Mutating a minibinder against a HigA family antidote protein

The target was an addiction module antidote protein of the HigA family from Chloroflexota, possibly a single domain of it.

Target sequence: MATEVFESGPVDAPVHPGEILGEELEARGLSPRELALQMGRPARAIVEIVRCRRAISPTTALDLERVLGVPARLWMNLQAFYSLDMARLRRENTA

Starting binder sequence: MEEESEEEEEELERELERMKRRLERWARVARIIYDTVKDDFDGDGRNAGERMLVRIMERVKEYFKELLELIEELRR

This is the structural model for those sequences.
């Protein structure tokens, strides 16, 4: 009848988009504080994102696009997949 | 003597598993970036997104090299 398709992929621990932002900043030689100044945002907000303690909001994604040239949509996709993966892991641990 | 070798092998196997999972996580990130860039060809920051993809792929390649080194150590 139908081929049984069982999940066979590895269980991924999600990567927070702050890790990717941190790598982008390192590649540019730019500190989180310097990025915050260019964005017109408090340094704490950017530091918390890079430390993976704060989500990237749409407003932040637009500012990142303006300053870094990386599309806001890319930041939002990274955030959305992270948030979705975290929610799935929580459901697996409680189901 | 044999017990110490067994403990060292177990530690290497745990490290190898951690590296494998790290590689898989970052390969998934590369796929997300690729899928996003492929869908958005308007050129608005496209070159920056492609540069980010290349850099993430270099990270994946580095983890793969580390994984191979661990495998070689296990065979010694």
């Amino acid at each position: 009848m139908a081929t049984e398709v069982f999940e066979s992929g590895p269980v991924d621990a999600p990567v927070h988009p702050g890790e990717i932002l941190g790598e982008e900043l390192e590649a540019r030689g730019l500190s989180p504080r310097e990025l915050a100044l260019q964005m017109g945002r408090p340094a704490r907000a950017i530091v918390e994102i890079v430390r993976c303690r704060r989500a990237i909001s749409p407003t932040t994604a637009l500012d990142l696009e303006r300053v870094l040239g990386v599309p806001a949509r890319l930041w939002m996709n990274l955030q959305a997949f992270y948030s979705l993966d975290m929610a799935r892991l929580r459901r697996e641990n409680t189901a | 003597m044999e017990e110490e070798s067994e403990e060292e092998e177990e530690e290497l196997e745990r490290e190898l598993e951690r590296m494998k999972r790290r590689l898989e996580r970052w390969a998934r990130v590369a796929r997300i970036i690729y899928d996003t860039v492929k869908d958005d060809f308007d050129g608005d920051g496209r070159n920056a997104g492609e540069r980010m993809l290349v850099r993430i792929m270099e990270r994946v390649k580095e983890y793969f090299k580390e994984l191979l080194e661990l495998i070689e150590e296990l065979r010694r």

All structures and effects described here came from computational prediction, not measurement, and real binding may differ.

Design 1. The starting binder, serving as the reference, received W26Y and M52A. Trp26 had rested on the target's Val15, Glu19 and Ile20, and Met52 on its Ile20, Glu24, Val70 and Trp75. Together the mutations were expected to hurt badly. Tyr26 hydrogen-bonded to Glu19 but gave up the packing, while Ala52 only grazed Glu24. Both side chains had shrunk, so lost nonpolar contact was the likely cause, though the blame could not be divided.

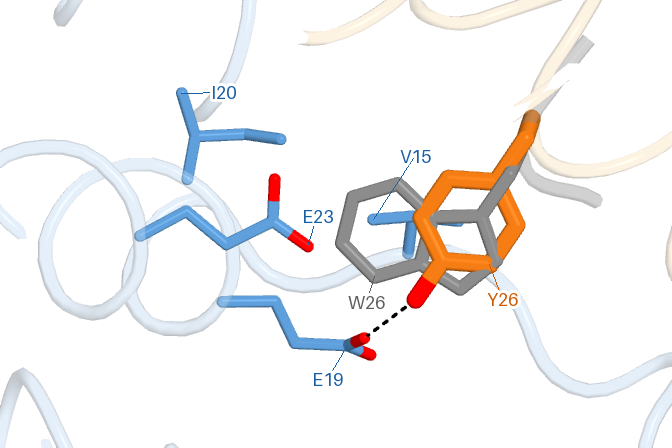
W26Y beside target Val15, Glu19, Ile20 and Glu23, with the old side chain gray, the new one orange and target residues blue. In every panel, a dashed line is a polar contact in that particular model; the text follows the consensus of the predictions, so the two can differ.

Design 2. L23H changed a binder residue with no stable target contact, and M52I replaced the methionine lying against the target's Ile20, Glu24, Val70 and Trp75. This pair was expected to help, and the design became the reference. His23 stayed off the target, and Ile52 kept Glu24 and Val70. Binder Arg51 gained a salt bridge to Glu24 and Ile32 reached target Asn77, while some packing elsewhere lapsed. The stiffer, branched isoleucine may have seated the helix better, but neither mutation was tested alone.

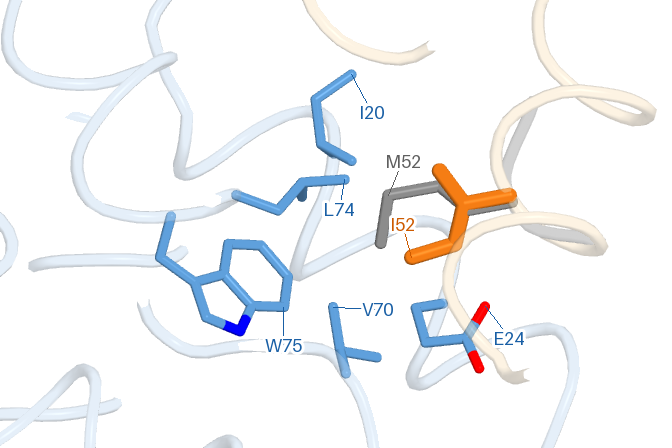
M52I with target Ile20, Glu24, Val70, Leu74 and Trp75.

Design 3. R51A removed a binder arginine that paired with target Glu24 but also lay near the like-charged target Arg28. Little change was expected, and the reference stayed. Ala51 made no lasting contact, and binder Arg25 picked up target Ala13. Losing an attraction and a repulsion together may have roughly balanced out.

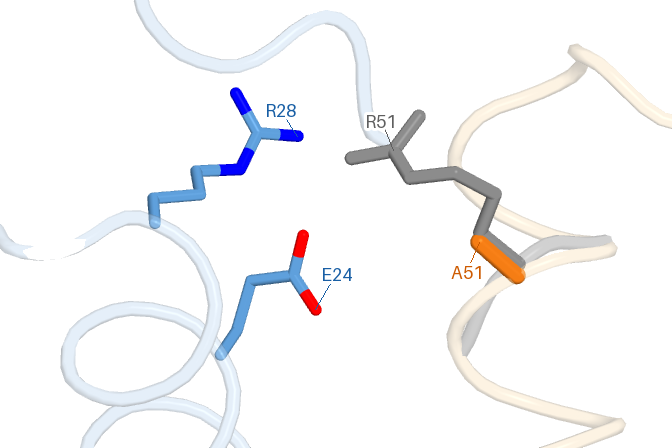
R51A with target Glu24 and Arg28.

Design 4. I33L and I52Q altered two binder isoleucines, the first packed against target Leu74 and the second against Glu24 and Val70. The combination was expected to hurt severely and was dropped. The binder could not be placed reliably on the target, so its new contacts were unknown. A polar amide beside Val70 or a differently branched side chain beside Leu74 could each have upset the fit.

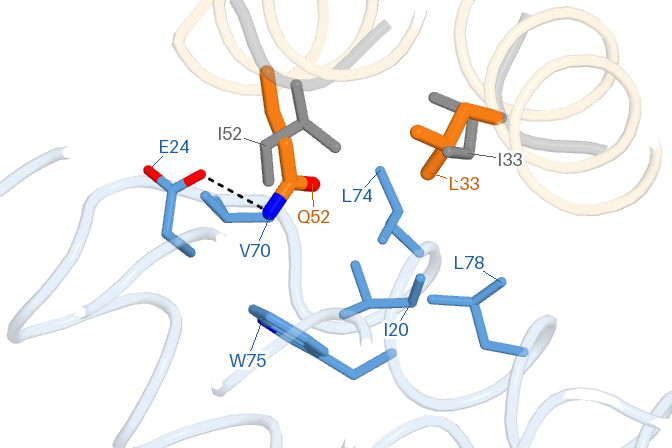
I52Q and I33L with target Ile20, Glu24, Val70, Leu74, Trp75 and Leu78.

Design 5. Binder Arg59, which formed a salt bridge with target Glu23, underwent R59K. The swap was expected neither to help nor to hurt, and it was not kept. Lys59 made the same bridge, suggesting that either long, positive side chain could serve here.

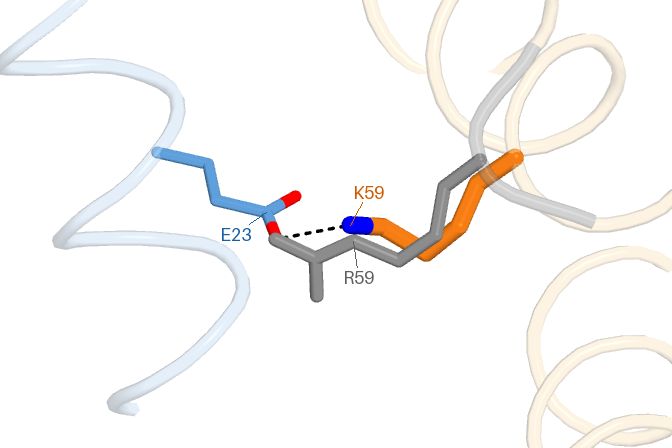
R59K with target Glu23.

Design 6. L67V shortened a residue in the binder's second helix that had no steady contact with the target. It was expected to help, and this design took over as the reference, carrying L23H and M52I with it. Val67 also lay away from the target, but in the first helix Met19 now packed against target Val11 and Arg25 against target Ala13. A shift in how the two helices fitted together may have brought them to this target loop, although that link was only an inference.

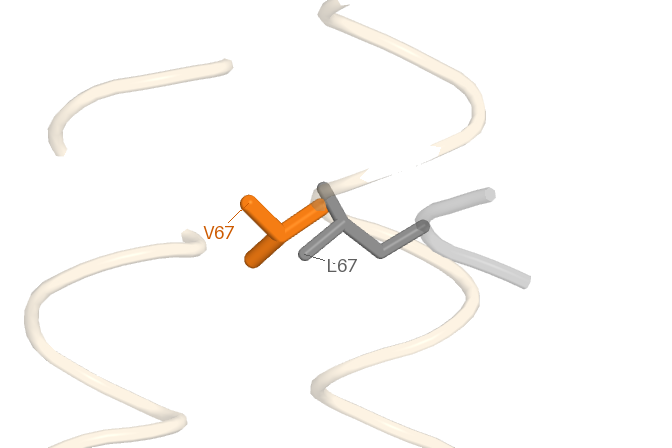
L67V, with no target residue near enough to be drawn.

Design 7. V29I enlarged a binder residue resting on target Val15, while I71K put a charge at a position without target contacts. The two were expected to hurt and were discarded. Ile29 kept Val15 and added target Leu78, and Lys71 engaged nothing on the target. The contacts did not explain the decline. Crowding at position 29 and a disturbance of the binder's own packing at 71 were both possible.

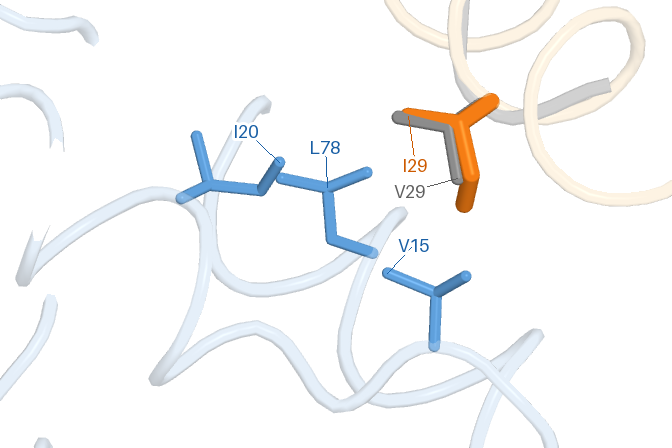
V29I with target Val15, Ile20 and Leu78.

Design 8. I33A and V37A trimmed two side chains on the binder's first helix. Ile33 had packed against target Leu74, and Val37 had brushed Pro71 and Arg73. The trimming was expected to hurt, so the reference stood. Ala33 scarcely reached Leu74, and Ala37 lost touch with the target. Thinner nonpolar cover over this patch probably mattered, though the mutations were not separated.

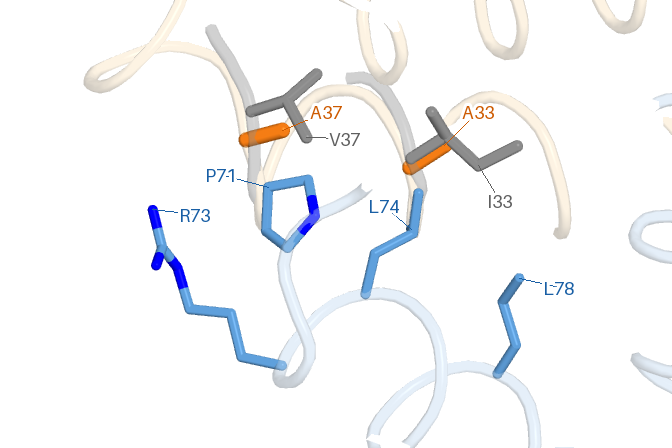
I33A and V37A with target Pro71, Arg73, Leu74 and Leu78.

Design 9. A27K placed a long, charged side chain at a binder position that had no regular target contact. This was expected to hurt and was set aside. Lys27 found no partner on the target either. Binder Met19 lost target Val11, while Arg25 gained packing on target Asp12. The cost seemed indirect, perhaps because lysine fitted poorly within the binder.

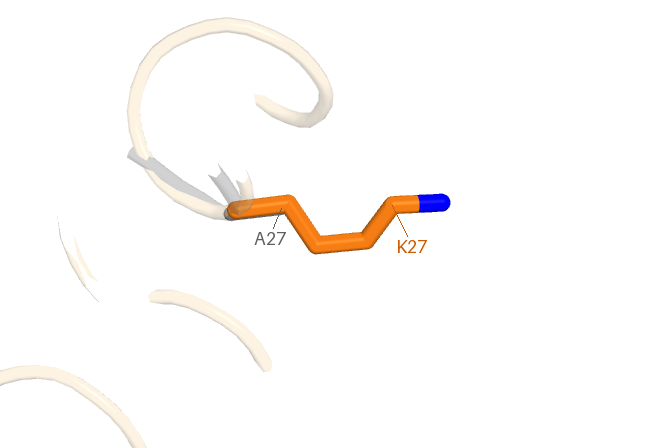
A27K, with no target residue within drawing range.

Design 10. Binder Ile32 nestled against the target's Asn77, Leu78 and Phe81 before the mutation I32Y. The tyrosine was expected to hurt greatly and was rejected. It retained only Phe81, and farther away binder Arg25 left target Ala13 and Ile56 left target Ile20. The long, flat ring probably could not settle where the compact isoleucine had, and so displaced the binder.

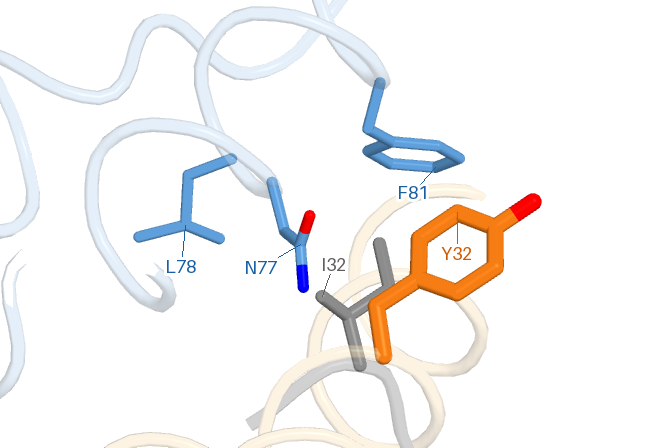
I32Y with target Asn77, Leu78 and Phe81.

Design 11. K61Q removed a charge from the binder's second helix, at a residue that did not engage the target. No real difference was expected, and the reference was retained. Gln61 likewise made no target contact, consistent with a position that tolerated either polar side chain.

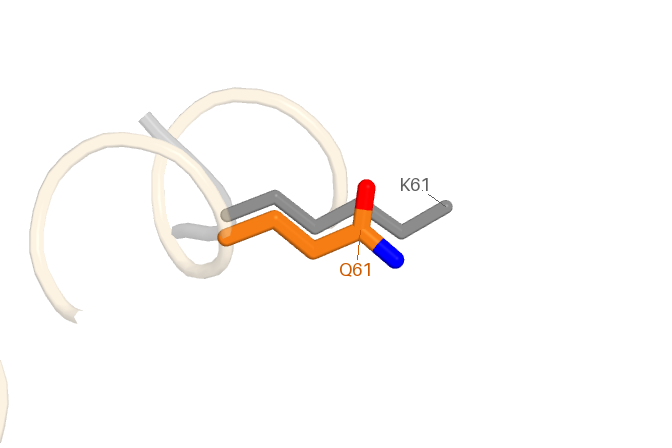
K61Q, with no target residue close enough to show.

Design 12. V37I added a methyl group to the binder valine that lightly touched target Pro71 and Arg73. The expected effect was negligible, and the mutation was not adopted. Ile37 skimmed those residues and Leu74 as well, while binder Ile56 lost target Ile20. Position 37 apparently lay too near the rim for a little extra bulk to yield firm packing.

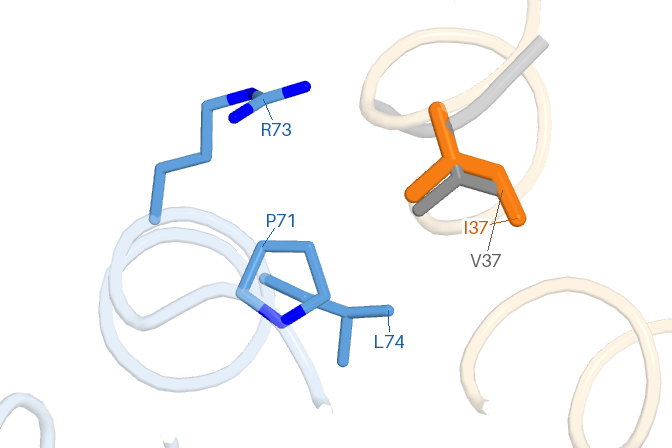
V37I with target Pro71, Arg73 and Leu74.

Design 13. R25F was combined with V37Q. Binder Arg25 had hydrogen-bonded to the backbone of target Asp12, lain against Ala13 and Pro14, and formed a salt bridge with Asp85, while Val37 had only glancing contact with Pro71 and Arg73. These mutations were expected to hurt a great deal and went no further. Phe25 packed on target Val15 alone, and Gln37 just reached Pro71. Binder Arg28 also lost its bridge to Asp85, and Met19 and Trp26 each lost some packing. A ring unable to make arginine's polar bonds was a plausible cause, though Gln37 may have contributed.

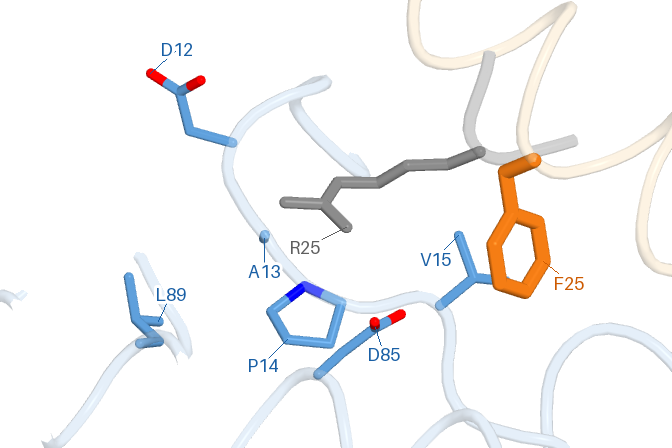
R25F with target Asp12, Ala13, Pro14, Val15, Asp85 and Leu89.

Design 14. R25K changed the same binder arginine, which linked the target's Asp12 loop to Asp85, and F64Y changed a residue clear of the target. The pair was expected to perform much like the reference, which remained in place. Lys25 hydrogen-bonded to the backbone of target Pro10 and Ala13 and packed on Val15, while Tyr64 made no contact. The bridge from position 25 to Asp85 disappeared, as did target packing by binder Met19 and Ile56. Compared with phenylalanine, lysine suggested that a positive group bonding to the loop's backbone mattered more than that particular bridge.

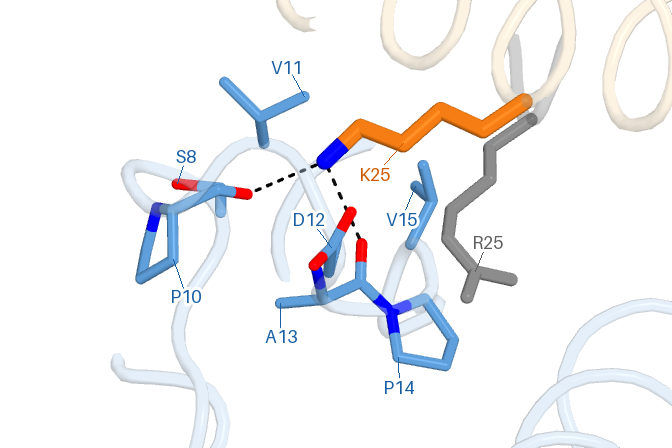
R25K with the target stretch from Pro10 to Val15, and Ser8.

Design 15. R59Q neutralized a binder arginine that, in the current reference, bridged both Glu19 and Glu23 of the target. Glutamine was expected to hurt and was not carried forward. It made only a faint contact with target Thr3, and the binder's Met19, Arg22 and Arg25 lost some packing on the target loop, though Val29 gained target Ile20. Since lysine had been tolerated earlier, the missing positive charge was the likeliest reason.

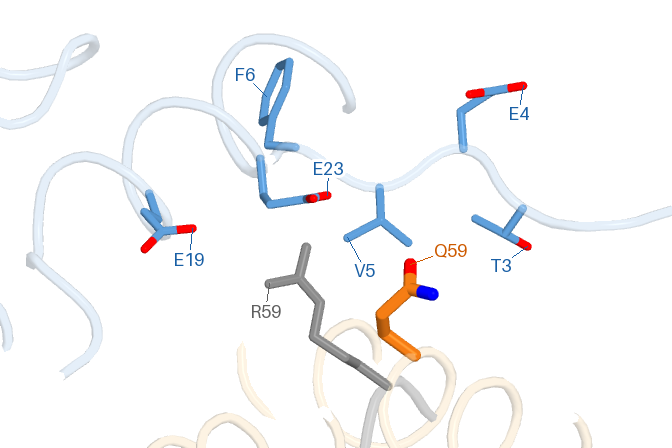
R59Q with target Thr3, Glu19 and Glu23.

Design 16. T36V and D39E came together. Binder Thr36 had packed against target Arg73 and Leu74, with a backbone hydrogen bond to Arg73 and another hydrogen bond to Asn77, whereas Asp39 had no stable partner. The expected outcome was about even, leaving the reference unchanged. Val36 lost the hydrogen bonds but packed on Pro71, Arg73 and Leu74, and the longer Glu39 formed a salt bridge with Arg73. These gains may have offset the losses.

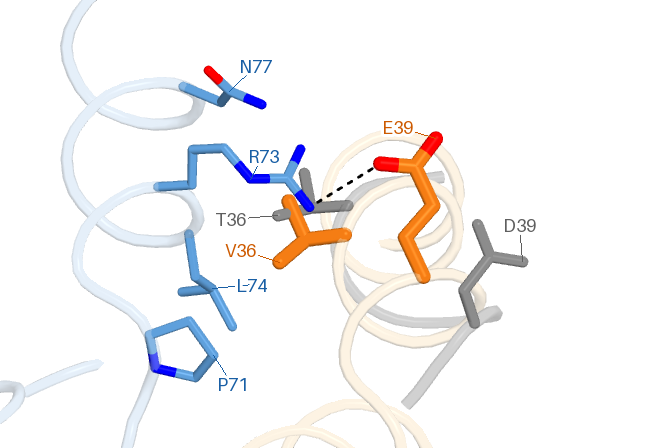
T36V and D39E with target Pro71, Arg73, Leu74 and Asn77.

Design 17. R21S shortened a binder arginine that lay along target Asp12 and paired with its charge, and D42S altered a binder loop residue away from the target. Both were dropped, as together they were expected to hurt. Ser21 hardly touched target Val11, and Ser42 made no contact. Binder Met19 lost Val11, and Arg25 lost its bridge to Asp85. A looser hold on the acidic Asp12 seemed the simplest explanation, although an effect of Ser42 could not be excluded.

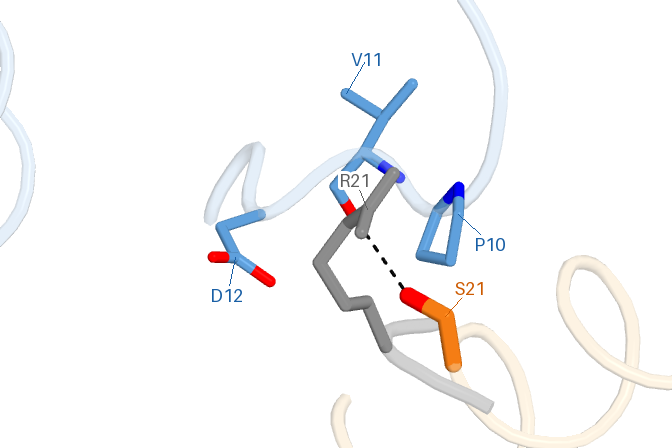
R21S with target Pro10, Val11 and Asp12.

Design 18. R22A cut back a binder arginine that packed against target Val11 and Asp12. This single mutation was expected to hurt substantially, and the reference held. Ala22 no longer reached the target, and binder Arg25 again lost Asp85. Arg22 had formed no salt bridge, so its long side chain probably served as a surface that steadied the target loop.

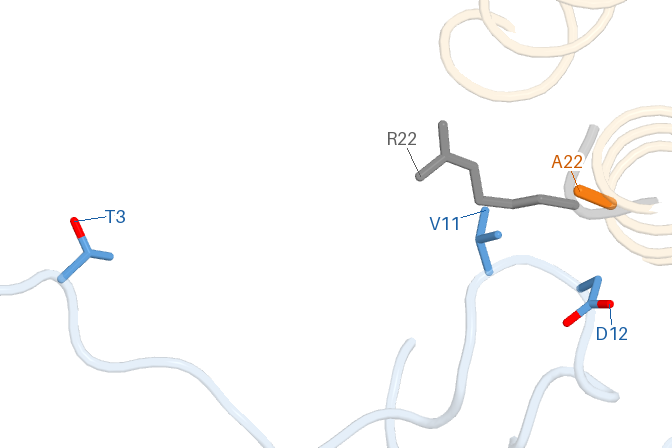
R22A with target Thr3, Val11 and Asp12.

Design 19. I33W put the largest aromatic side chain in place of the binder isoleucine resting on target Leu74. It was expected to hurt heavily and was not kept. Trp33 spread across the target's Ile20, Val70, Leu74 and Leu78, and binder Val37 gained packing on Leu74. However, binder Met19 and Arg22 came off target Val11, and Arg25 lost Asp85. The ring may have wedged the helix away from the loop. With leucine and alanine also appearing in poorer designs, isoleucine's particular size and shape seemed to suit this position.

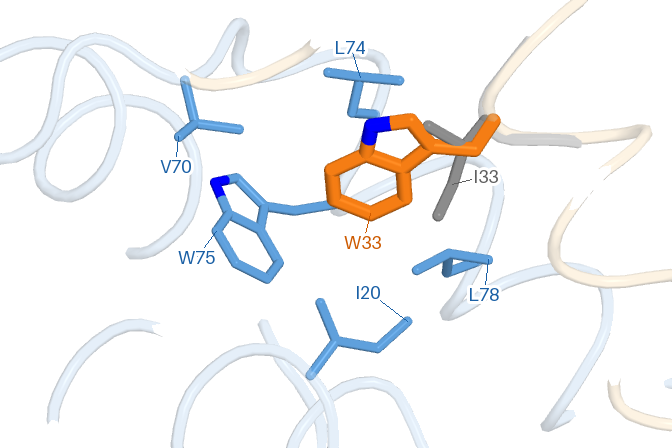
I33W with target Ile20, Val70, Leu74, Trp75 and Leu78.

The best overall was design 6, carrying L23H, M52I and L67V. It was predicted to be far better than the starting binder, and its interface was modelled with confidence.

Final binder sequence: MEEESEEEEEELERELERMKRRHERWARVARIIYDTVKDDFDGDGRNAGERILVRIMERVKEYFKEVLELIEELRR

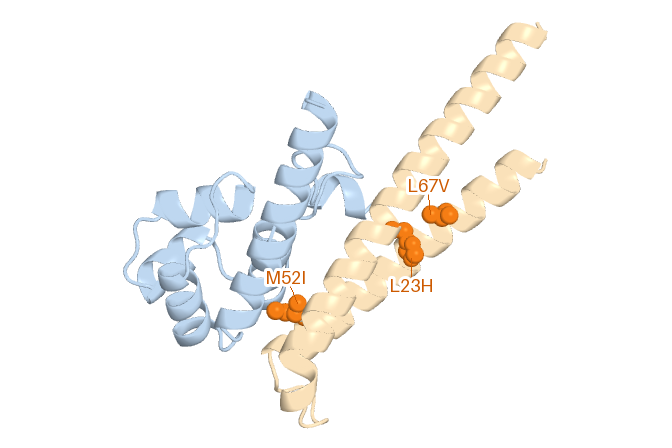
The whole final complex, with the target pale blue, the binder pale orange and side chains that differ from the start as orange spheres.

For this target, the predictions favored a closely fitted nonpolar center. Binder Trp26 and Val29 covered target Val15, with Trp26 also on Ile20. Ile32 met Leu78 and Phe81, Ile33 met Leu74, and Ile52 met Val70. Apart from the tryptophan at 26, these sites seemed to prefer compact, branched side chains. Aromatic rings at 32 or 33 were clearly disfavored, even when they reached more of the target. Smaller residues at 26, 33 or 52 and glutamine at 52 also looked best avoided, though that evidence came from paired mutations.

Around this center, the predictions favored long, positive binder side chains: arginines at 21 and 22 against the target's Val11 and Asp12, arginine or lysine at 25 for the backbone of that loop, and arginine or lysine at 59 facing Glu23. Arg28 and Arg55 of the binder paired with target Asp85 and Glu24 but were never mutated. Binder positions 51 and 61 were forgiving, 37 accepted valine or isoleucine, and 36 accepted valine alongside Glu39. Positions away from the target also counted, with the predictions favoring valine over leucine at 67 and alanine over lysine at 27.